Nanobody substitutions against a branched-chain amino acid ABC transporter

The surface covered by the binder was a largely helical face of a branched-chain amino acid ABC transporter from Neisseriaceae, with nonpolar, polar and charged side chains close together. The binder was a nanobody (VHH). All structures and binding effects described here were computed, and none was measured.

Target sequence, possibly a single domain: MNPDYQRALQQLDELMVFFRSTGEVSCTVAEQEDIILIKLNSLKHTLKPEDTRAIHNIDRYYRRHIRHDHD

Starting nanobody: QVQLQESGGGLVQPGGSLRLSCAASGFTFSDYDMSWVRQAPGEGREWVSYITSSNGNTYYARSVKGRFTIARDNVKNTLYLLMDSLKSDDTAVYYCARHNHEDPFDPEKDHWGQGTQVTVSS

This is the structural model for those sequences.
């Protein structure tokens, strides 16, 4: 049970919701062709607790897109 | 050392077909998501198709959906792009790409082949 790993998985879910929530026009065909959503979902299925660099980079990306922090 | 070498490009008439191959070495091919990306003269790079490592799911850009098929052979360490019903707009250099696991959001961290030219001309 790794809290950094659990946080990263939740951050990936929130990022996918964020990118899908661009309006009513975007929720179907465009999302299937959006490579960032594909990459986020793929990463969620492959991420391991020992992937510390990936976990860190997910947090950085999340802060830029969801919280807009200047870490 | 990661190496990706594309082949199978060429000159083809509209409506024709081609099969591109990407021979991979220097890494565990089955562990990585792979994609095809193309670049037409004077334009930026355009993602064409994506295939996941975990379950083999495939994804296509709207412009090629229904005409192109991405496939991987984890025994031969080879990625394929089957292109049918080719149009002049498909003319481009096609690149094989291996996606980075540690920094998945930075395309500069991905590995790219040298590309193979596809030309669709009447």
């Amino acid at each position: 049970m790794n809290p950094d790993y659990q946080r990263a998985l939740q951050q990936l879910d929130e990022l996918m919701v964020f990118f899908r929530s661009t309006g009513e026009v975007s929720c179907t065909v465009a999302e299937q062709e959006d490579i960032i959503l594909i990459k986020l979902n793929s990463l969620k299925h492959t991420l391991k607790p020992e992937d510390t660099r990936a976990i860190h980079n997910i947090d950085r990306y999340y802060r830029r897109h969801i919280r807009h922090d200047h870490d | 050392q990661v190496q990706l070498q594309e082949s199978g490009g060429g000159l083809v008439q509209p409506g024709g077909s081609l099969r591109l191959s990407c021979a991979a070495s220097g890494f565990t091919f089955s562990d990585y998501d792979m994609s095809w990306v193309r670049q037409a003269p004077g334009e930026g790079r355009e993602w064409v198709s994506y295939i996941t490592s975990s379950n083999g799911n495939t994804y296509y850009a709207r412009s090629v959906k229904g005409r192109f098929t991405i496939a991987r052979d984890n025994v031969k360490n080879t990625l394929y792009l089957l292109m049918d019903s080719l149009k002049s707009d498909d003319t481009a250099v096609y690149y094989c790409a291996r996606h980075n696991h540690e920094d998945p959001f930075d395309p500069e961290k991905d590995h790219w082949g040298q590309g193979t030219q596809v030309t669709v001309s009447s």

Numbering ran sequentially along each chain, without an antibody scheme. At the start, the nanobody's Trp47, Tyr50 and Tyr59 together covered target Ile35, Ile38 and Lys39, while its third binding loop, CDR3, met target residues from Ile36 to Tyr61. Each variant was made from and compared with the best design so far, called the working design.

1. S53A/D103E was predicted to leave binding about the same. In CDR2, neither serine nor alanine at position 53 touched the target consistently. In CDR3, Asp103 had rested against target Asn57, whereas the longer glutamate formed a salt bridge with target Arg53. Binder Arg62 gained another with target Asp34, but the added charge pairs brought no net benefit, and the starting design was kept.

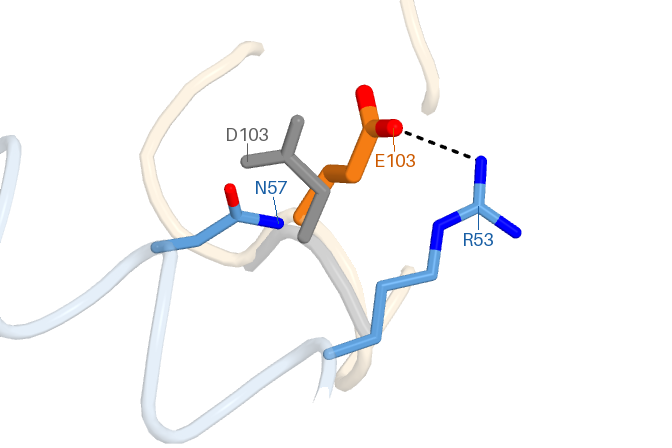
D103E, with the old side chain in gray, the new one in orange, and target Arg53 and Asn57 in blue. Dashes in these pictures mark polar contacts in a single prediction; only those that persist from model to model count as bonds in the text.

2. For H101Y/E102D, the predicted effect was neutral, and neither substitution was kept. In CDR3, His101 had lain against target Leu43 and Thr46 and hydrogen-bonded to Asp51; tyrosine only grazed the surface. Binder Asp102 preserved glutamate's salt bridge to target Arg53 and backbone hydrogen bond to Asn57, although binder Asp103 lost its packing.

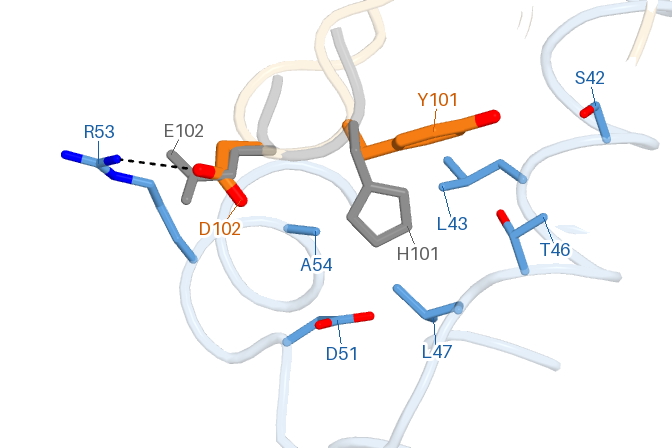
H101Y/E102D near target Leu43, Thr46, Asp51 and Arg53.

3. H101F made no appreciable difference to predicted binding and was set aside. Phenylalanine retained contact with target Leu43 but gave up Thr46 and the hydrogen bond to Asp51, suggesting that this bond was dispensable.

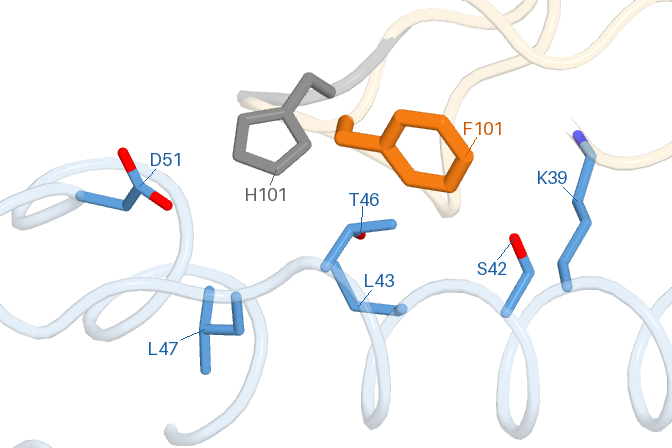
H101F beside target Leu43, Thr46 and Asp51.

4. D33Y was predicted to impair binding and was discarded. In CDR1, Asp33 had hydrogen-bonded to target Ser42. A bulky ring may have fitted poorly there, but the variant could not be placed reliably on the target, so its contacts were unknown.

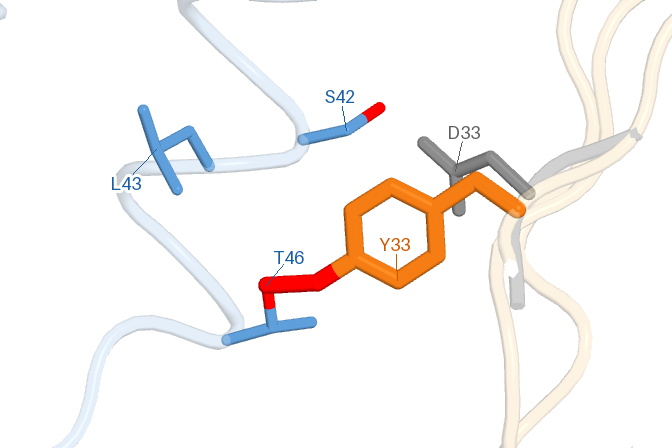
D33Y with target Ser42, Leu43 and Thr46.

5. Y50E/F105L was expected to be a weaker binder and was dropped. Tyr50 in CDR2 had covered target Ile35, Ile38 and Lys39, and Phe105 in CDR3 had sat among target Ile36, Leu40, Ile58 and Tyr61. Removing two rings from largely nonpolar surroundings plausibly cost packing, but no dependable binding arrangement emerged, and the two effects could not be separated.

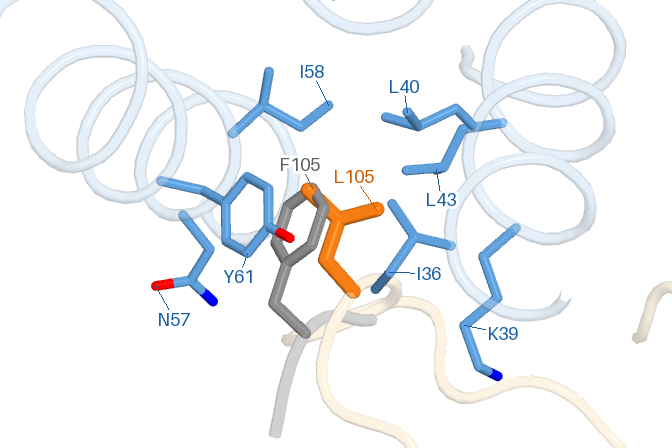
F105L among target Ile36, Leu40, Ile58 and Tyr61.

6. With S53Y, predicted binding was essentially unchanged. Tyrosine reached from CDR2 to target Thr46, where serine had made no lasting contact, and binder Asp103 gained a salt bridge with target Arg60. Extra contact alone was evidently not enough, and the starting design remained in place.

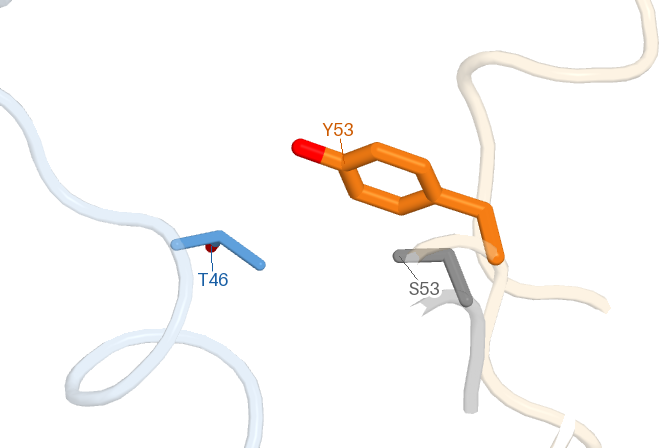
S53Y next to target Thr46.

7. H101L/E102S was predicted to improve binding. Leucine exchanged histidine's contacts with target Thr46 and Asp51 for packing against Lys39 and Ser42, while keeping Leu43. Binder Ser102 lost the salt bridge to target Arg53 but retained the backbone hydrogen bond to Asn57. Nearby, binder Asp103, Pro104 and Phe105 gained contacts with target Tyr61, Lys39 and Phe19, respectively. The loop may have seated better as a whole, though neither substitution could be credited alone. Both entered the working design.

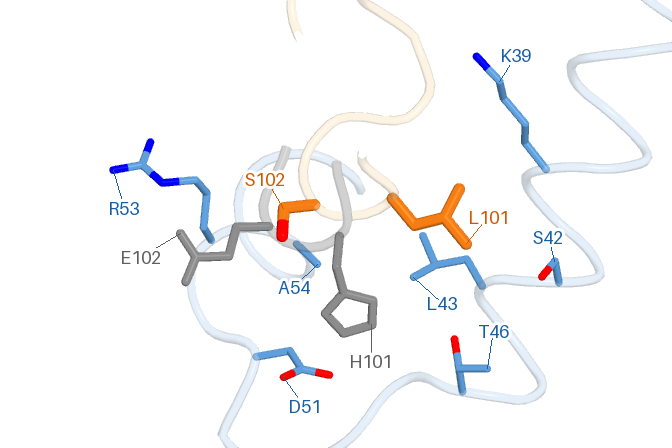
H101L/E102S with target Lys39, Ser42, Leu43, Asp51 and Arg53.

8. The predicted effect of Y59Q was negative, so tyrosine stayed at this CDR2 position. Both side chains touched target Ile38. Elsewhere, binder Phe105 gained target Leu15, and binder Asp103 lost its hydrogen bond to target Tyr61. A broad ring may have covered isoleucine better than a polar amide, but the contacts did not settle the cause.

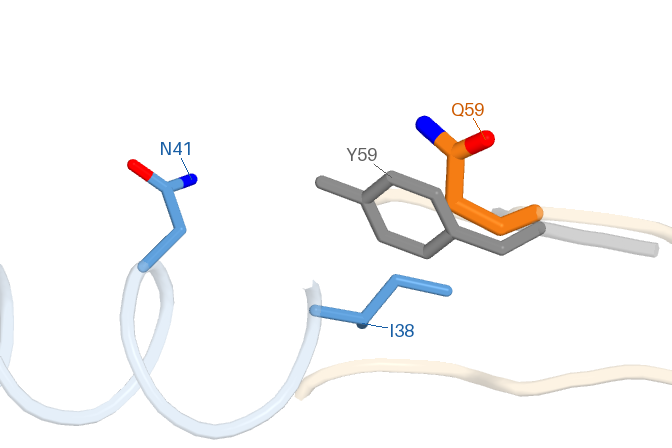
Y59Q beside target Ile38 and Asn41.

9. H99L was predicted to stabilize the complex and was carried forward. Like histidine, leucine at this CDR3 position lay against target Lys39, but the nanobody shifted on the surface. In its framework, Val37 met target Ile38, Arg45 made a backbone hydrogen bond to target Asp34, and Trp47 moved from target Ile35 to Asn41. Binder Tyr50 also left target Ile35, and binder Asp33 lost its bond to target Ser42. The benefit may have come from this wider repositioning.

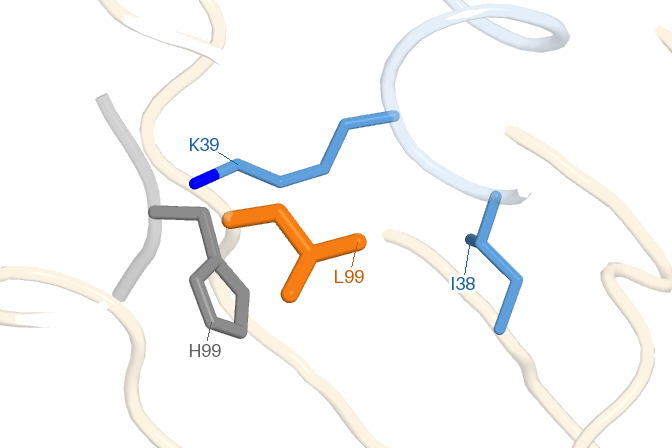
H99L near target Ile38 and Lys39.

10. L101T/F105W was expected to be a far weaker binder and was rejected. Threonine lost leucine's contact with target Lys39 and only brushed Ser42 and Leu43. Tryptophan kept target Leu40 and Tyr61 but traded Phe19 and Ile36 for Asn57 and Ile58. The nanobody shifted again, losing the framework contacts gained with H99L and recovering earlier ones. Either substitution, or both, could have been responsible.

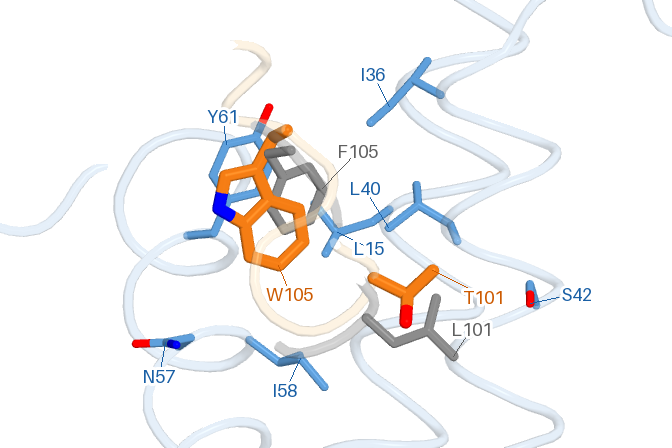
L101T/F105W with target Ile36, Leu40, Ser42 and Tyr61.

11. L101G/S102Y was predicted to impair binding severely and was not kept. Glycine removed the side chain that had covered target Lys39, Ser42 and Leu43, while tyrosine added bulk where serine had met target Arg53 and Asn57. A looser or more crowded loop was a possible cause, but the modelled placement was too uncertain to tell.

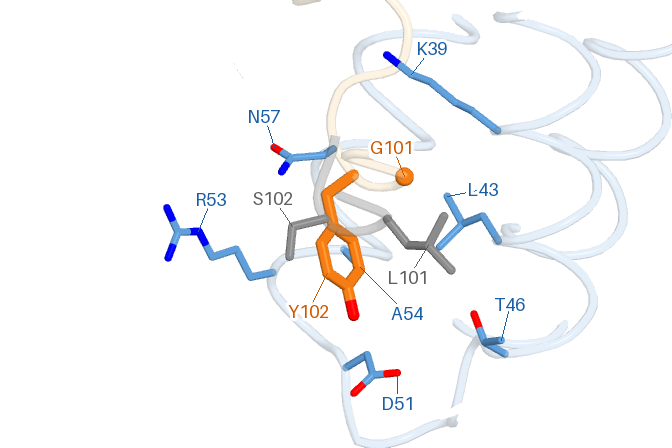
L101G/S102Y near target Lys39, Leu43, Arg53 and Asn57.

12. For S54E, the predicted effect was negative, and serine was retained. This CDR2 residue had made only glancing contact with target Lys48, whereas glutamate formed a salt bridge with it. That gain did not explain the result; perhaps the pairing failed to repay the cost of stripping water from the charges.

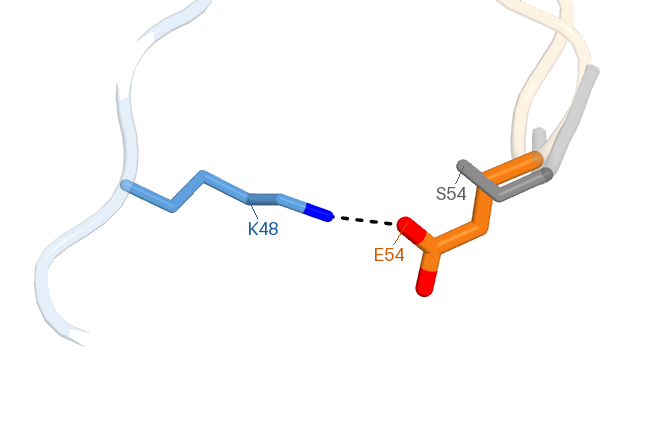
S54E beside target Lys48.

13. Y50T/S102F was predicted to destabilize the complex, leaving the working design unchanged. Binder Tyr50 had by now settled against target Ser42 and Thr46; threonine hydrogen-bonded to the first and still touched the second. Phenylalanine kept serine's contacts with target Arg53 and Asn57, while a backbone hydrogen bond to target Lys39 passed from binder Asp103 to Pro104. Lost aromatic surface or a disturbed loop could have contributed.

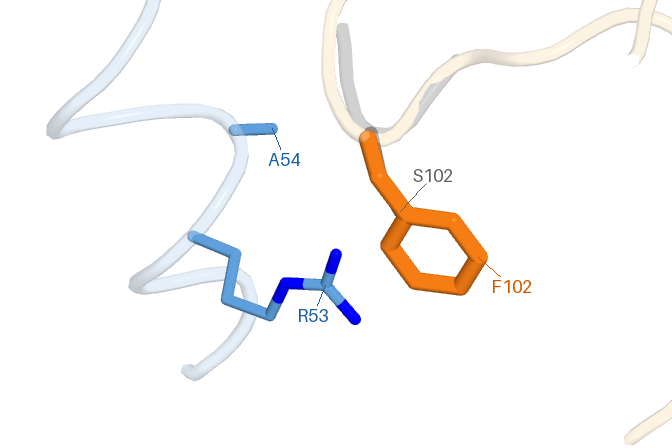
S102F with target Arg53 and Ala54.

14. L101K was expected to be a weaker binder, so leucine stayed. Its packing against target Lys39, Ser42 and Leu43 gave way to faint contact with Leu43 and Ala54, and the nanobody adopted a different orientation. A positive charge probably suited this partly nonpolar patch poorly, especially beside the target's own lysine.

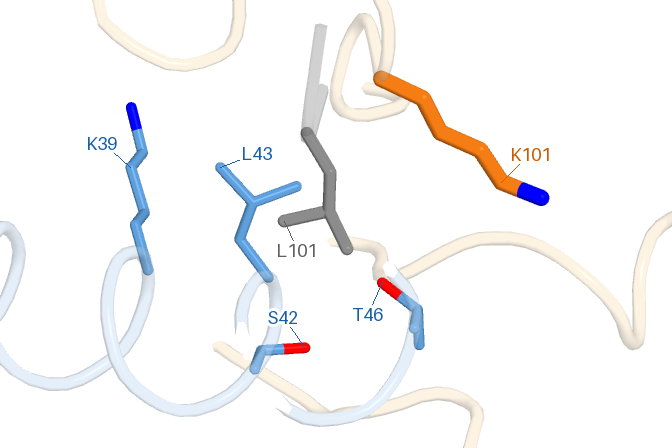
L101K near target Lys39, Ser42, Leu43 and Thr46.

15. D103Y was predicted to improve binding and joined the working design. Aspartate had touched target Asn57 and formed a salt bridge with Arg60. Tyrosine instead lay against target Arg53 and hydrogen-bonded to it, while preserving the backbone bond to Lys39. A ring bearing a hydroxyl can offer arginine both a flat surface and a polar partner, which may explain the gain. Binder Phe105 also picked up target Ile58, although binder Pro104 lost target Leu40 and binder Asp106 lost its backbone bond to target Lys39.

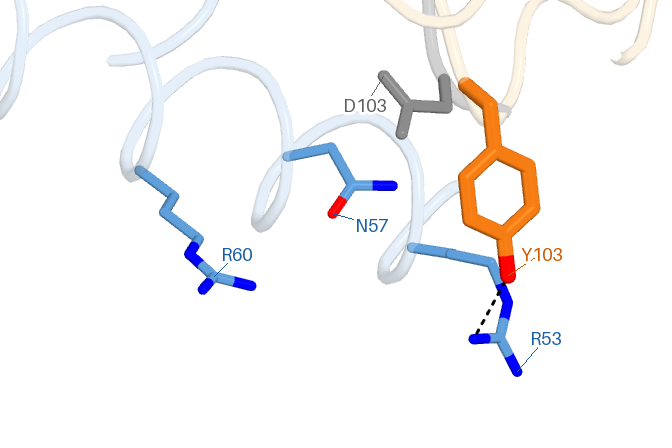
D103Y among target Arg53, Asn57 and Arg60.

16. The predicted effect of F105I was strongly negative, and phenylalanine was kept. Isoleucine still reached target Phe19, Ile36 and Tyr61 but no longer met Leu40 or Ile58, and binder Arg45 lost a hydrogen bond to the backbone of target Glu31. Nonpolar character alone seemed insufficient: this pocket apparently favored the ring's reach and shape.

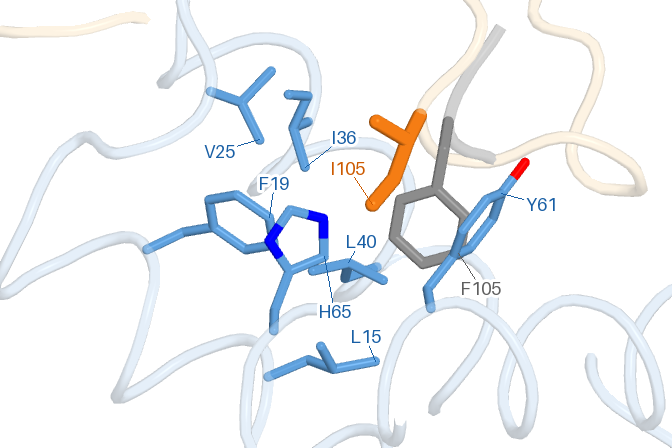
F105I with target Phe19, Ile36, Leu40 and Tyr61.

17. Y103M was predicted to impair binding and was dropped. Methionine preserved the backbone bond to target Lys39 but lost both interactions with Arg53, and binder Phe105 lost target Ile58. A flexible, nonpolar chain appeared unable to stand in for tyrosine.

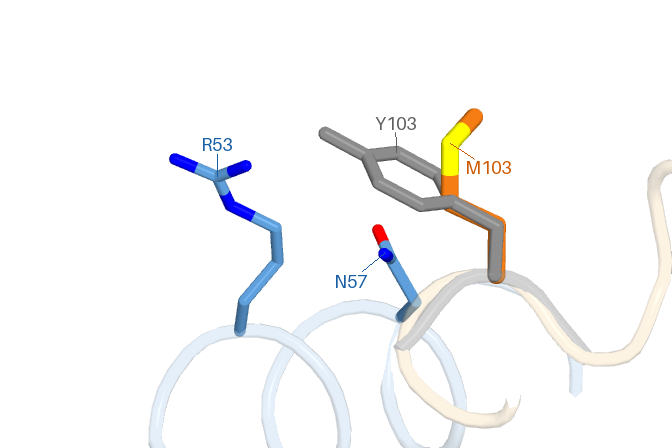
Y103M beside target Arg53 and Asn57.

18. Y103A was predicted to destabilize the complex greatly, so tyrosine remained. Alanine likewise kept only the backbone bond to target Lys39, and binder Phe105 again lost target Ile58. In addition, binder Ser102 lost its contacts with target Arg53 and Asn57, suggesting that a larger side chain at position 103 helped hold the neighboring residue in place.

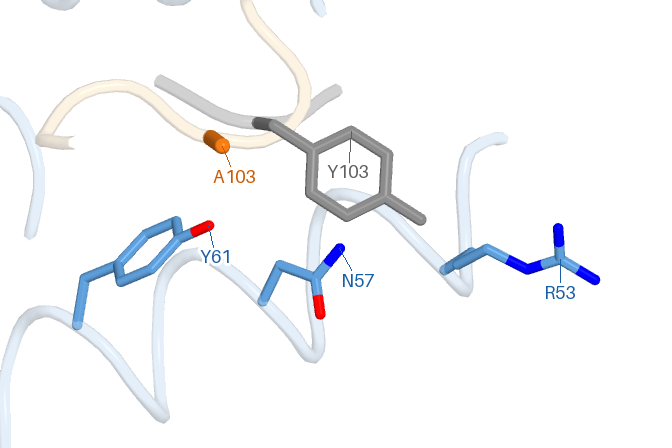
Y103A near target Arg53, Asn57 and Tyr61.

The best design overall was variant 15, carrying H99L/H101L/E102S/D103Y. It was expected to be a far stronger binder than the starting nanobody, although its interface was predicted with only moderate confidence.

Final nanobody: QVQLQESGGGLVQPGGSLRLSCAASGFTFSDYDMSWVRQAPGEGREWVSYITSSNGNTYYARSVKGRFTIARDNVKNTLYLLMDSLKSDDTAVYYCARLNLSYPFDPEKDHWGQGTQVTVSS

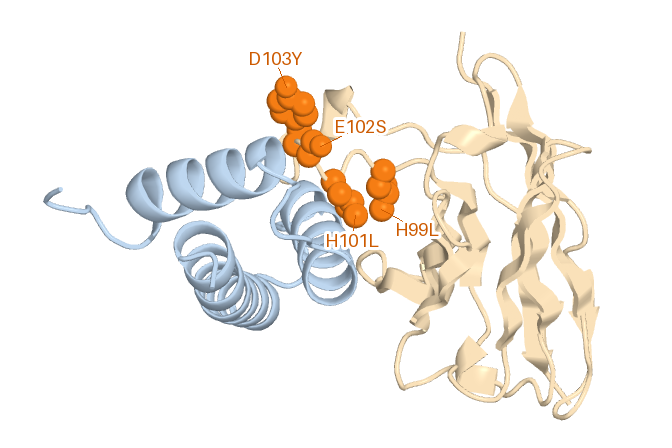
The final complex, with the target in pale blue, the binder in pale orange and the H99L/H101L/E102S/D103Y side chains as orange spheres.

Overall, the predictions favored a closely fitted CDR3. Binder Phe105 occupied the pocket formed by target Phe19, Ile36, Leu40, Ile58 and Tyr61, and binder Tyr103 paired with target Arg53. Leucines at binder positions 99 and 101 lay against target Lys39, which also formed a salt bridge with binder Asp110. Serine sufficed at position 102, though it was introduced only together with Leu101. Outside this loop, the predictions favored keeping binder Tyr50 and Tyr59, while framework Val37, Arg45, Trp47 and Trp112, never varied, covered the target from Glu31 to His45.

The predictions argued against replacing the binder's rings at 103 and 105, placing lysine at 101 or glutamate at 54, and, in the starting design, putting tyrosine at 33. Glycine or threonine at 101 and aromatics at 102 were also disfavored, though only in paired substitutions. Added salt bridges gave no dependable gain in predicted binding; this surface appeared to favor nonpolar and aromatic side chains of a suitable size and shape.